The target is a leucine-rich repeat protein from Methanosarcina thermophila.

Target sequence: MELREIKDLIIKAKESNATMLDLSCQKLTSLPPEISKLENLKTLCMSCNKLISLPPEISKLENLTELEMSENQLTSLPPEISKLKNLTSLNISCNQLTSLPPKILELGLDIKWKYQFLQEGIFLEGNPLENPPIEIVKKGREDVINYFKFLEYGKSNH

Starting nanobody, numbered sequentially along the chain: QVQLQESGGGLVQAGGSLRLTCALSERSSSIYKMGWFRQPPGKEREFVASLRMISGYAHYTDSVKGRFTISRDNAENTLYLQMNSLKTEDTAVYYCAARGYDRDNPGDKYDYWGQGTQVTVSS

Computed backbone of the complex, before any changes:
């Protein structure tokens, strides 16, 4: 789908006060800035695209409860993702993430490796994670919290 | 009220094929994703495949990629699972599942489950 057509879909979604938008498999390389105007959006699906990053303006989608970004090329997450306080499901599996922003813990969600259809949490399988290490992610939220605390202690001693 | 009914299970030889069908009792625009789970003998229910209803994006568990295809027929309110190159490890009860949003409170979500259909793959 061409960028112009995607922008037209977003305009229509705004006009109808849409709560759901599915832009999966559209060959998108960037999130159109108009997406931030969809204030009523509860579910955003953008899986199977070519996104490299998310703009911080994603945080303007304050009503979002489900964000599906699997099978992209994401190399980082903006720390502003933590402002999505209503989020119950964040699927970022099968991306290129080497690290997570520590602020992701402010979402209060379980941290899971394997994607589980219909489950709540943050899903990370298929990323080349180094910080936190994959084995820490597999142990869950508390171990990730302890990892980031330990990392901060290490920095203070250098 | 959405009700899901699976059919198409049965006994099949390894290497064979089956097509599972999930019929929805009524058309519902609030259902935005559907999928298949399976419960192998003595094991917990596990995810198999899912389909986004608007975009048609399909996600598969690794063990079925390239062998299973999830699809739908909009006109008949029907979800399919085409299972090819079946293995004895695919023996399970297969469940159709759907997620919809509450039309009055769209932040609330409802999950719907079928009753299951048995697939038995013999060597």
């Amino acid at each position: 789908m061409e960028l112009r057509e995607i922008k037209d879909l977003i305009i229509k979604a705004k006009e109808s006060n849409a709560t759901m938008l599915d832009l999966s498999c559209q060959k998108l390389t960037s999130l159109p800035p108009e997406i931030s105007k969809l204030e009523n959006l509860k579910t955003l699906c953008m899986s199977c695209n070519k996104l490299i990053s998310l703009p911080p303006e994603i945080s303007k989608l304050e009503n979002l409860t489900e964000l599906e970004m699997s099978e992209n090329q994401l190399t980082s997450l903006p720390p502003e993702i933590s402002k999505l306080k209503n989020l119950t499901s964040l699927n970022i599996s099968c991306n290129q993430l080497t690290s997570l922003p520590p602020k992701i813990l402010e979402l209060g969600l379980d941290i899971k490796w394997k994607y589980q259809f219909l489950q709540e949490g943050i899903f990370l399988e298929g990323n080349p994670l180094e910080n936190p290490p994959i084995e820490i992610v597999k142990k869950g939220r508390e171990d990730v919290i302890n990892y980031f605390k330990f990392l901060e202690y290490g920095k203070s001693n250098h | 009220q959405v009700q899901l009914q699976e059919s198409g299970g049965g006994l099949v030889q390894a290497g064979g094929s089956l097509r599972l069908t999930c019929a929805l009792s009524e058309r519902s625009s609030s259902i935005y994703k559907m999928g298949w789970f399976r419960q192998p003998p003595g094991k917990e229910r596990e995810f198999v495949a899912s389909l986004r209803m608007i975009s048609g994006y399909a996600h598969y568990t690794d063990s079925v990629k390239g062998r299973f295809t999830i699809s739908r027929d909009n006109a008949e309110n029907t979800l399919y699972l085409q299972m090819n190159s079946l293995k004895t490890e695919d023996t399970a009860v297969y469940y159709c599942a759907a997620r919809g949003y509450d039309r009055d409170n769209p932040g609330d979500k409802y999950d719907y489950w079928g009753q299951g259909t048995q697939v038995t793959v013999s060597s």

All structures here are computed rather than measured, so read every effect on binding as a prediction.

## Trial 1: K33E

What happens when K33E reverses a charge in the binder's CDR1?

Result: The variant ranks worse than the starting design. K33 forms a salt bridge with the target's E66 and rests against its F117. With glutamate, the model finds no reliable placement for the binder. Trading attraction to E66 for repulsion is a plausible cause.

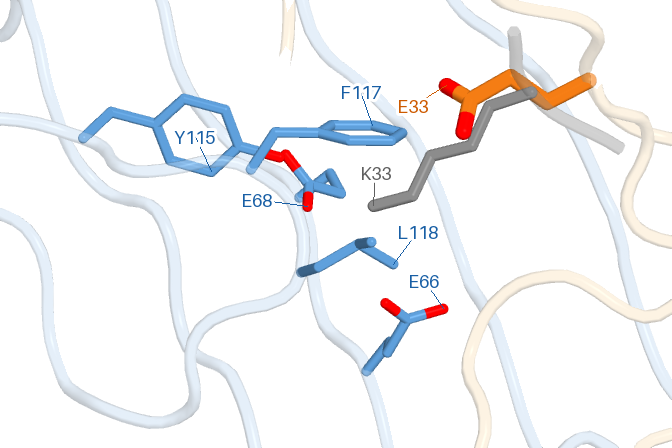
K33E near the target's E66, E68 and F117, with the old side chain in gray, the new one in orange and target residues in blue. Only one of the repeated predictions is pictured each time, with dashes for its possible hydrogen bonds; the description keeps to bonds found in a majority of the models.

## Trial 2: G107S

How does the design respond to G107S, which gives a CDR3 glycine a small side chain?

Result: Predicted affinity is higher, and this becomes the parent for the next trial. Glycine and serine both only graze the target's K42, so the contact changes lie elsewhere. The binder's Y101 gains a hydrogen bond to target T43, and its F47 now meets target Q116. Meanwhile, its P106 stops packing against K42 and its K109 loses a salt bridge to E66. Serine is less flexible than glycine and may help by reshaping the loop.

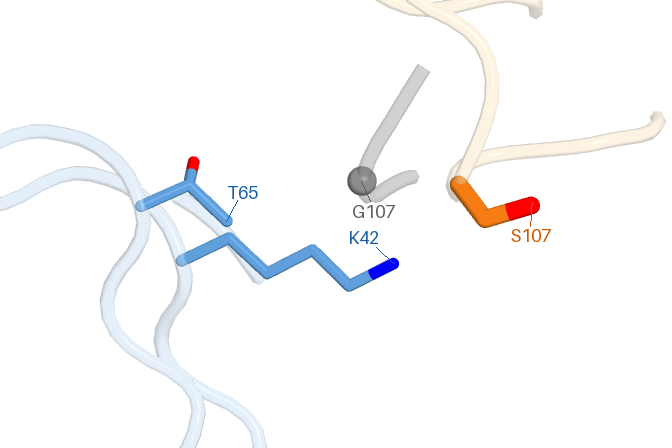
G107S beside the target's K42 and T65.

## Trial 3: K33E

How does K33E fare with S107 in place?

Result: It ranks far lower than the parent. Here K33 pairs with both E66 and E68 on the target while still touching F117, and the glutamate variant has no dependable binding arrangement. In this parent, the acidic patch appears to hold the lysine and resist another negative charge.

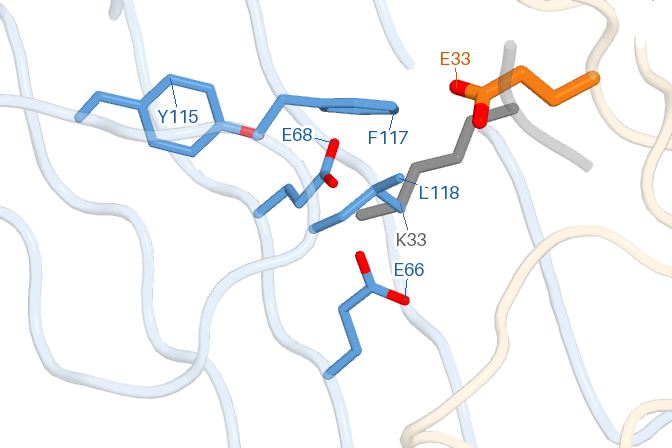
K33E with the target's E66, E68, Y115 and F117.

## Trial 4: Y57W

What does Y57W, a larger aromatic ring in CDR2, do?

Result: The calculation strongly disfavors it. Y57 lies against the target's S24, C25, S47, C48 and E71, and hydrogen-bonds to S70 and E71. Tryptophan lacks the tyrosine hydroxyl and needs more room, either of which could explain why the variant cannot be placed with confidence.

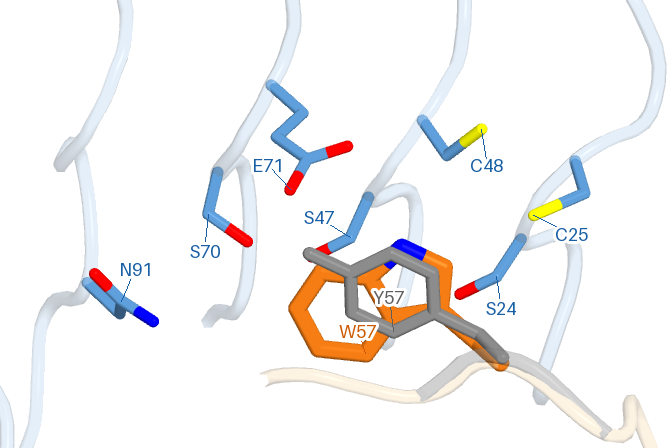
Y57W laid onto the parent's pose, among the target's S24, C25, S47, C48, S70 and E71.

## Trial 5: H59N

What is the effect of H59N, further along CDR2?

Result: The variant is a much poorer predicted binder. H59 packs against the target's Y115, whereas the asparagine version yields no trustworthy complex. Asparagine is still polar, but it has no ring to set against the tyrosine, which may be what matters.

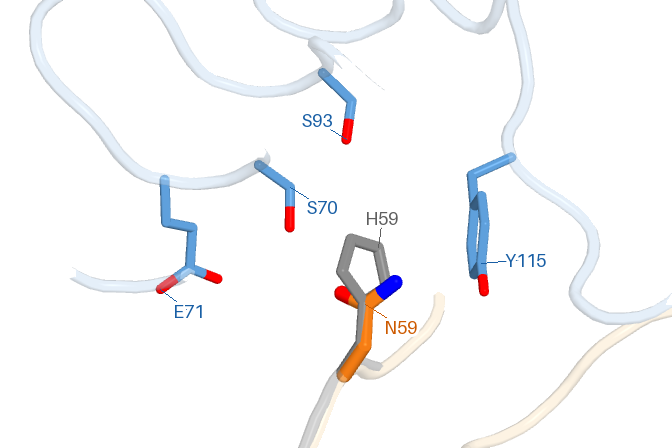
H59N laid onto the parent's pose, near the target's S70, E71 and Y115.

## Trial 6: S107M

How does a longer side chain at CDR3 position 107 perform in S107M?

Result: Predicted affinity falls sharply. S107 only brushes the target's K42, yet methionine leaves the binder's position uncertain. That faint contact does not explain the loss. Taken with trial 2, the outcome suggests that this loop suits a small polar residue better than a long hydrophobic one.

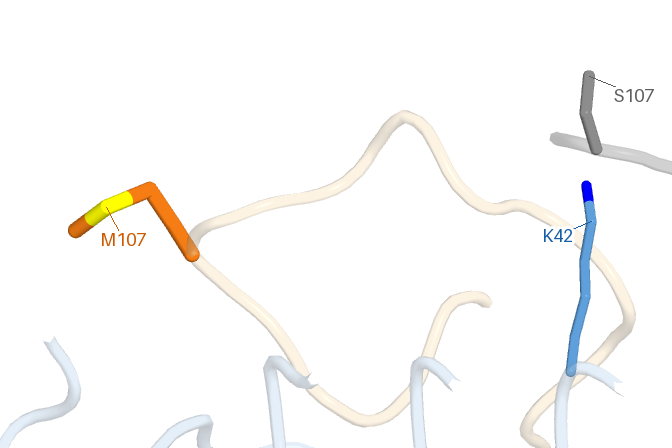
S107M laid onto the parent's pose, next to the target's K42.

## Trial 7: Y101N

What follows when Y101N replaces a CDR3 tyrosine with a compact amide?

Result: The design ranks far worse. Y101 leans on the target's K42 and hydrogen-bonds to its T43. Asparagine can make hydrogen bonds too, but it probably lacks the reach and the flat surface for both jobs, and no convincing complex emerges.

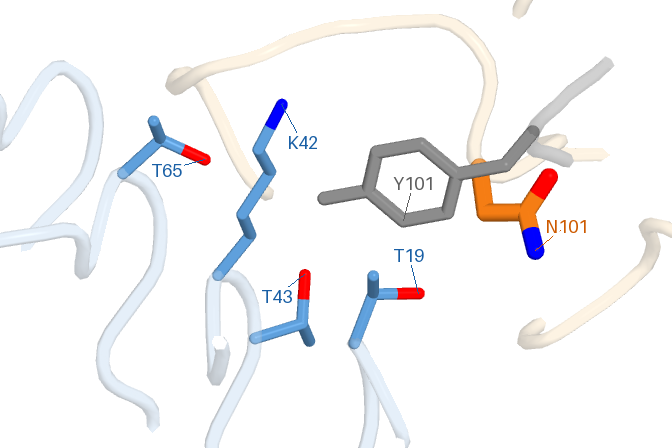
Y101N laid onto the parent's pose, near the target's K42, T43 and T65.

## Trial 8: R52W

What comes of R52W, which swaps a CDR2 charge for an aromatic ring?

Result: The edit is favored by the calculation and joins G107S in the parent. R52 packs against the target's E68, forms a salt bridge with it and hydrogen-bonds to Y115. W52 gives up those polar bonds but spreads over the target's D22, T43, C45 and E68, all on its strands. Covering this surface with a broad ring seems to be worth more than the charge pair.

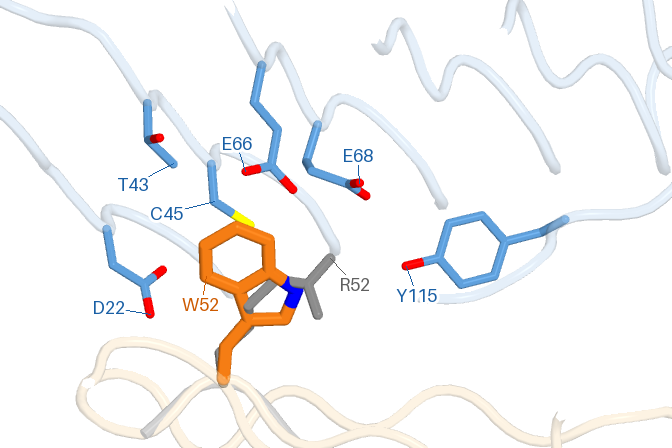
R52W against the target's D22, T43, C45, E68 and Y115.

## Trial 9: Y32R

How does Y32R, a new positive charge in CDR1, compare with the parent?

Result: It is heavily disfavored. Y32 packs against the target's M20 and T43 and hydrogen-bonds to E66. Arginine could in principle pair with E66, but the model cannot settle on a bound arrangement. The site probably needs the rigid ring more than it needs a charge.

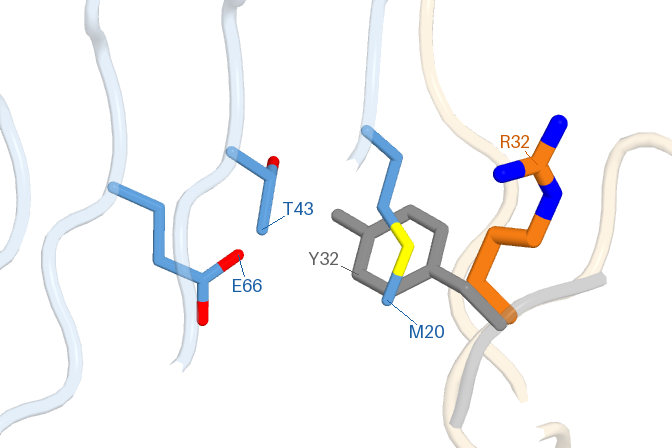
Y32R by the target's M20, T43 and E66.

## Trial 10: M34Y

What does M34Y do at the end of CDR1?

Result: The variant ranks lower. Both residues make only marginal contact with the target's F117, so the interface offers no clear explanation. This position usually points into a nanobody's core, where a bulky ring may fit poorly.

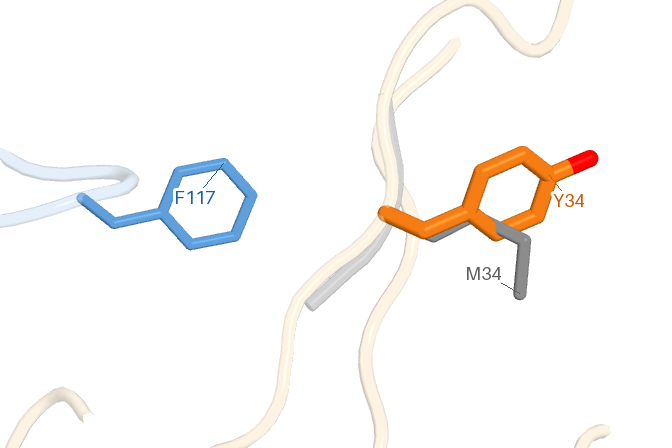
M34Y near the target's F117.

## Trial 11: M34Q

And how does M34Q behave at the same CDR1 position?

Result: Predicted affinity is essentially unchanged, and the parent keeps M34. Glutamine skims the target's F117 just as methionine does. The two are similar in length and flexibility, so size and shape may count for more than polarity here.

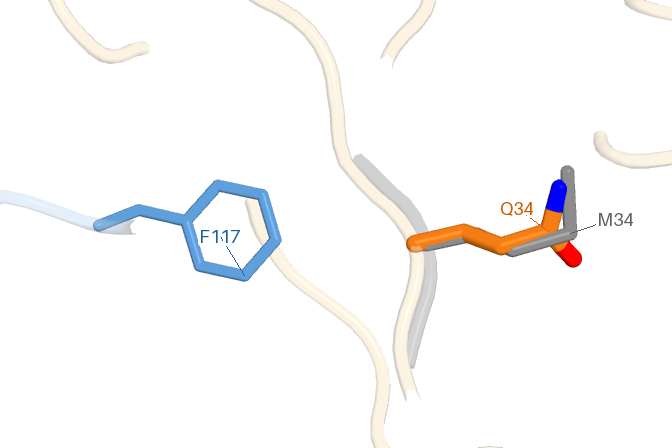
M34Q near the target's F117.

## Trial 12: S55D

What happens when S55D adds a negative charge to CDR2?

Result: The design ranks far below the parent. S55 hydrogen-bonds to the target's D22 through both backbone and side chain, and touches S24. Aspartate would replace a hydroxyl donor with a carboxylate facing another carboxylate, a likely reason that no reliable complex is found.

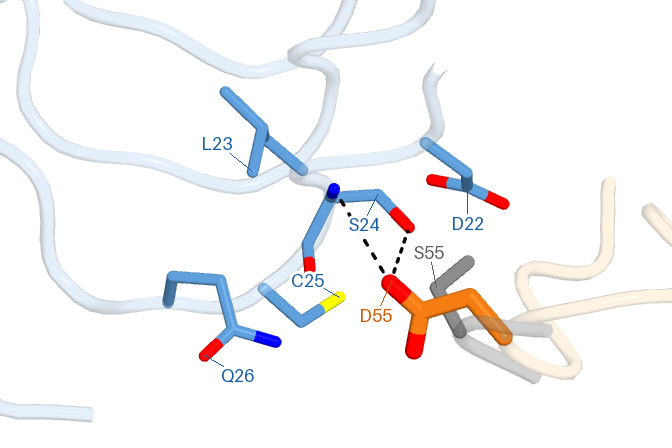
S55D beside the target's D22, S24 and C25.

## Trial 13: K33E

What does K33E do in a parent carrying both S107 and W52?

Result: This time the variant is a better predicted binder, and it becomes the parent. The lysine's salt bridge to target E66 is lost, and E33 sits close to that like charge. However, E33 keeps the packing against target F117 and adds a hydrogen bond to Y115.

Neighboring binder residues adjust as well. Y32 now packs against target E66, H59 hydrogen-bonds to E68, and W52 picks up M20 while leaving D22. The binder's F47 loses contact with Y115.

This parent differs from that of trial 3 only by R52W, so the effect of K33E depends on position 52. Perhaps removing the arginine frees the target's Y115 to bond with E33, or the tryptophan anchors the binder well enough to make the lysine dispensable.

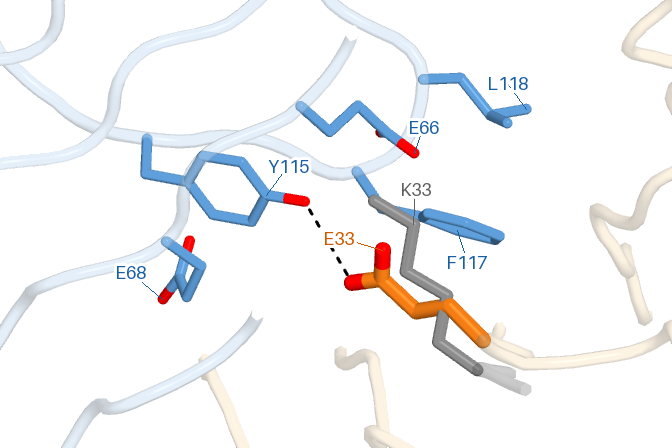
K33E among the target's E66, E68, Y115 and F117.

## Trial 14: K109E

How does a charge reversal in CDR3, K109E, turn out?

Result: Predicted affinity is lower. K109 only lightly touches the target's T65, E66 and T88, but E109 brings another negative charge near E66. The binder's W52 gains contact with E66 and loses M20, while its Y32 stops packing against E66. With E33 already nearby, further repulsion may unsettle the fit.

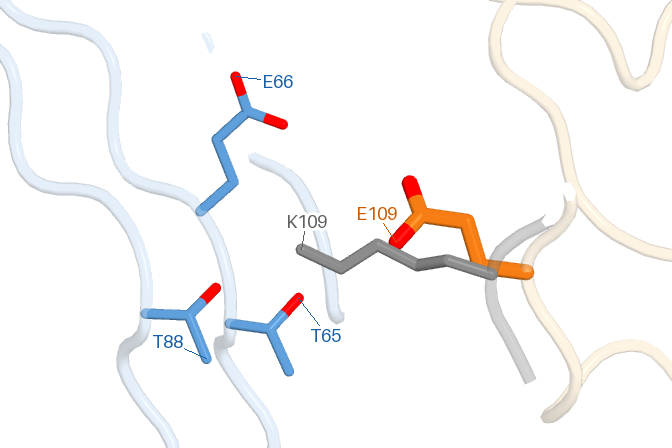
K109E near the target's T65, E66 and T88.

## Trial 15: E33W

What about an aromatic residue at CDR1 position 33, with E33W?

Result: The calculation disfavors the edit. W33 packs against the target's F117 and L118 and removes the like-charge pairing with E66, but it loses the hydrogen bond to Y115. Gains from trial 13 also vanish: binder Y32 packing on target E66, W52 on M20, and the H59 bond to E68. The extra hydrophobic contact apparently does not repay these losses.

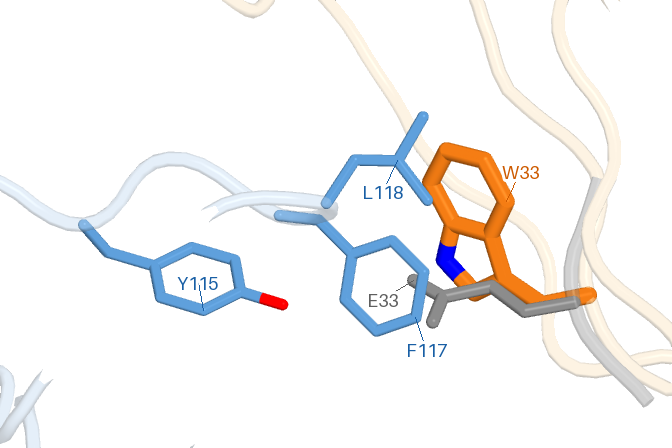
E33W against the target's Y115, F117 and L118.

## Trial 16: A98F

What is the effect of A98F, at the base of CDR3?

Result: It ranks worse. Phenylalanine makes no more than the glancing contact with target F117 that alanine makes, and the binder's W52 loses its packing against M20. The added bulk may shift the loops without offering useful surface.

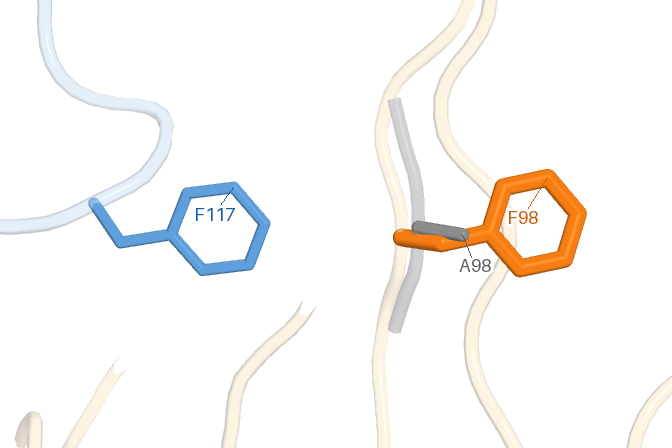
A98F near the target's F117.

## Trial 17: W52G

What happens when W52G removes the side chain at CDR2 position 52?

Result: The variant is a far poorer predicted binder. W52 covers the target's M20, T43, C45 and E68, and with glycine the binder has no well-defined position. Together with trial 8, this supports the idea that the site rewards broad packing.

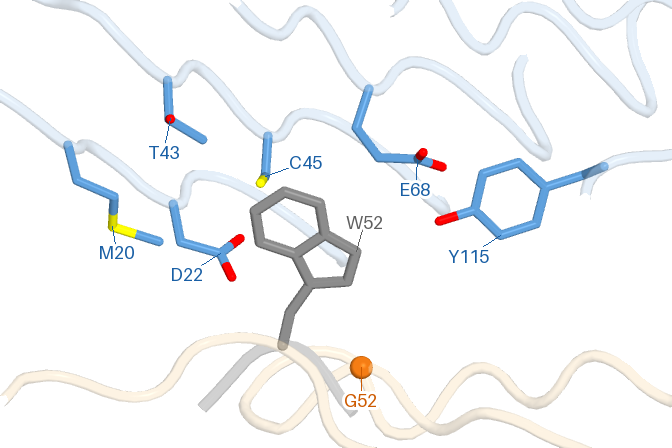
W52G with the target's M20, T43, C45 and E68.

## The overall design

The best design is the one from trial 13, carrying K33E, R52W and G107S. It ranks far higher than the start, although confidence in its modeled interface is only moderate.

Final sequence: QVQLQESGGGLVQAGGSLRLTCALSERSSSIYEMGWFRQPPGKEREFVASLWMISGYAHYTDSVKGRFTISRDNAENTLYLQMNSLKTEDTAVYYCAARGYDRDNPSDKYDYWGQGTQVTVSS

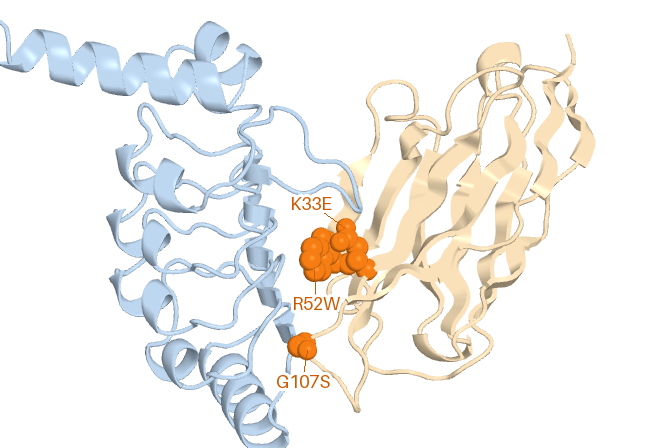
The final complex, with the target in pale blue, the binder in pale orange and the side chains that differ from the start as orange spheres.

## What this target wants

The predictions favor aromatic coverage of the target's strands, with binder Y32 and W52 over M20 and T43 and the tryptophan extending to C45 and E68. Around these they favor tyrosines that both pack and hydrogen-bond: binder Y57 at the target's S47, C48, S70 and E71, and Y101 at K42 and T43. Target D22 suits a small hydrogen-bond donor at binder position 55, and target Y115 suits the ring of H59. The target's hydrophobic F117 and L118 are met by binder residues including F37, F47, R99 and W113, though those were never varied.

Charge depends on context. Lysine ranks above glutamate at binder position 33 alongside R52, but glutamate ranks higher alongside W52, where it bonds to target Y115. In that final model, the binder's R99 supplies a salt bridge to E66.

On the binder, the predictions favor serine at 107 and argue against acids at 55 and 109, tryptophan at 33 or 57, and losing the rings at 32, 52, 59 or 101. They also discourage added bulk at 34, 98 and 107, positions that scarcely reach the target.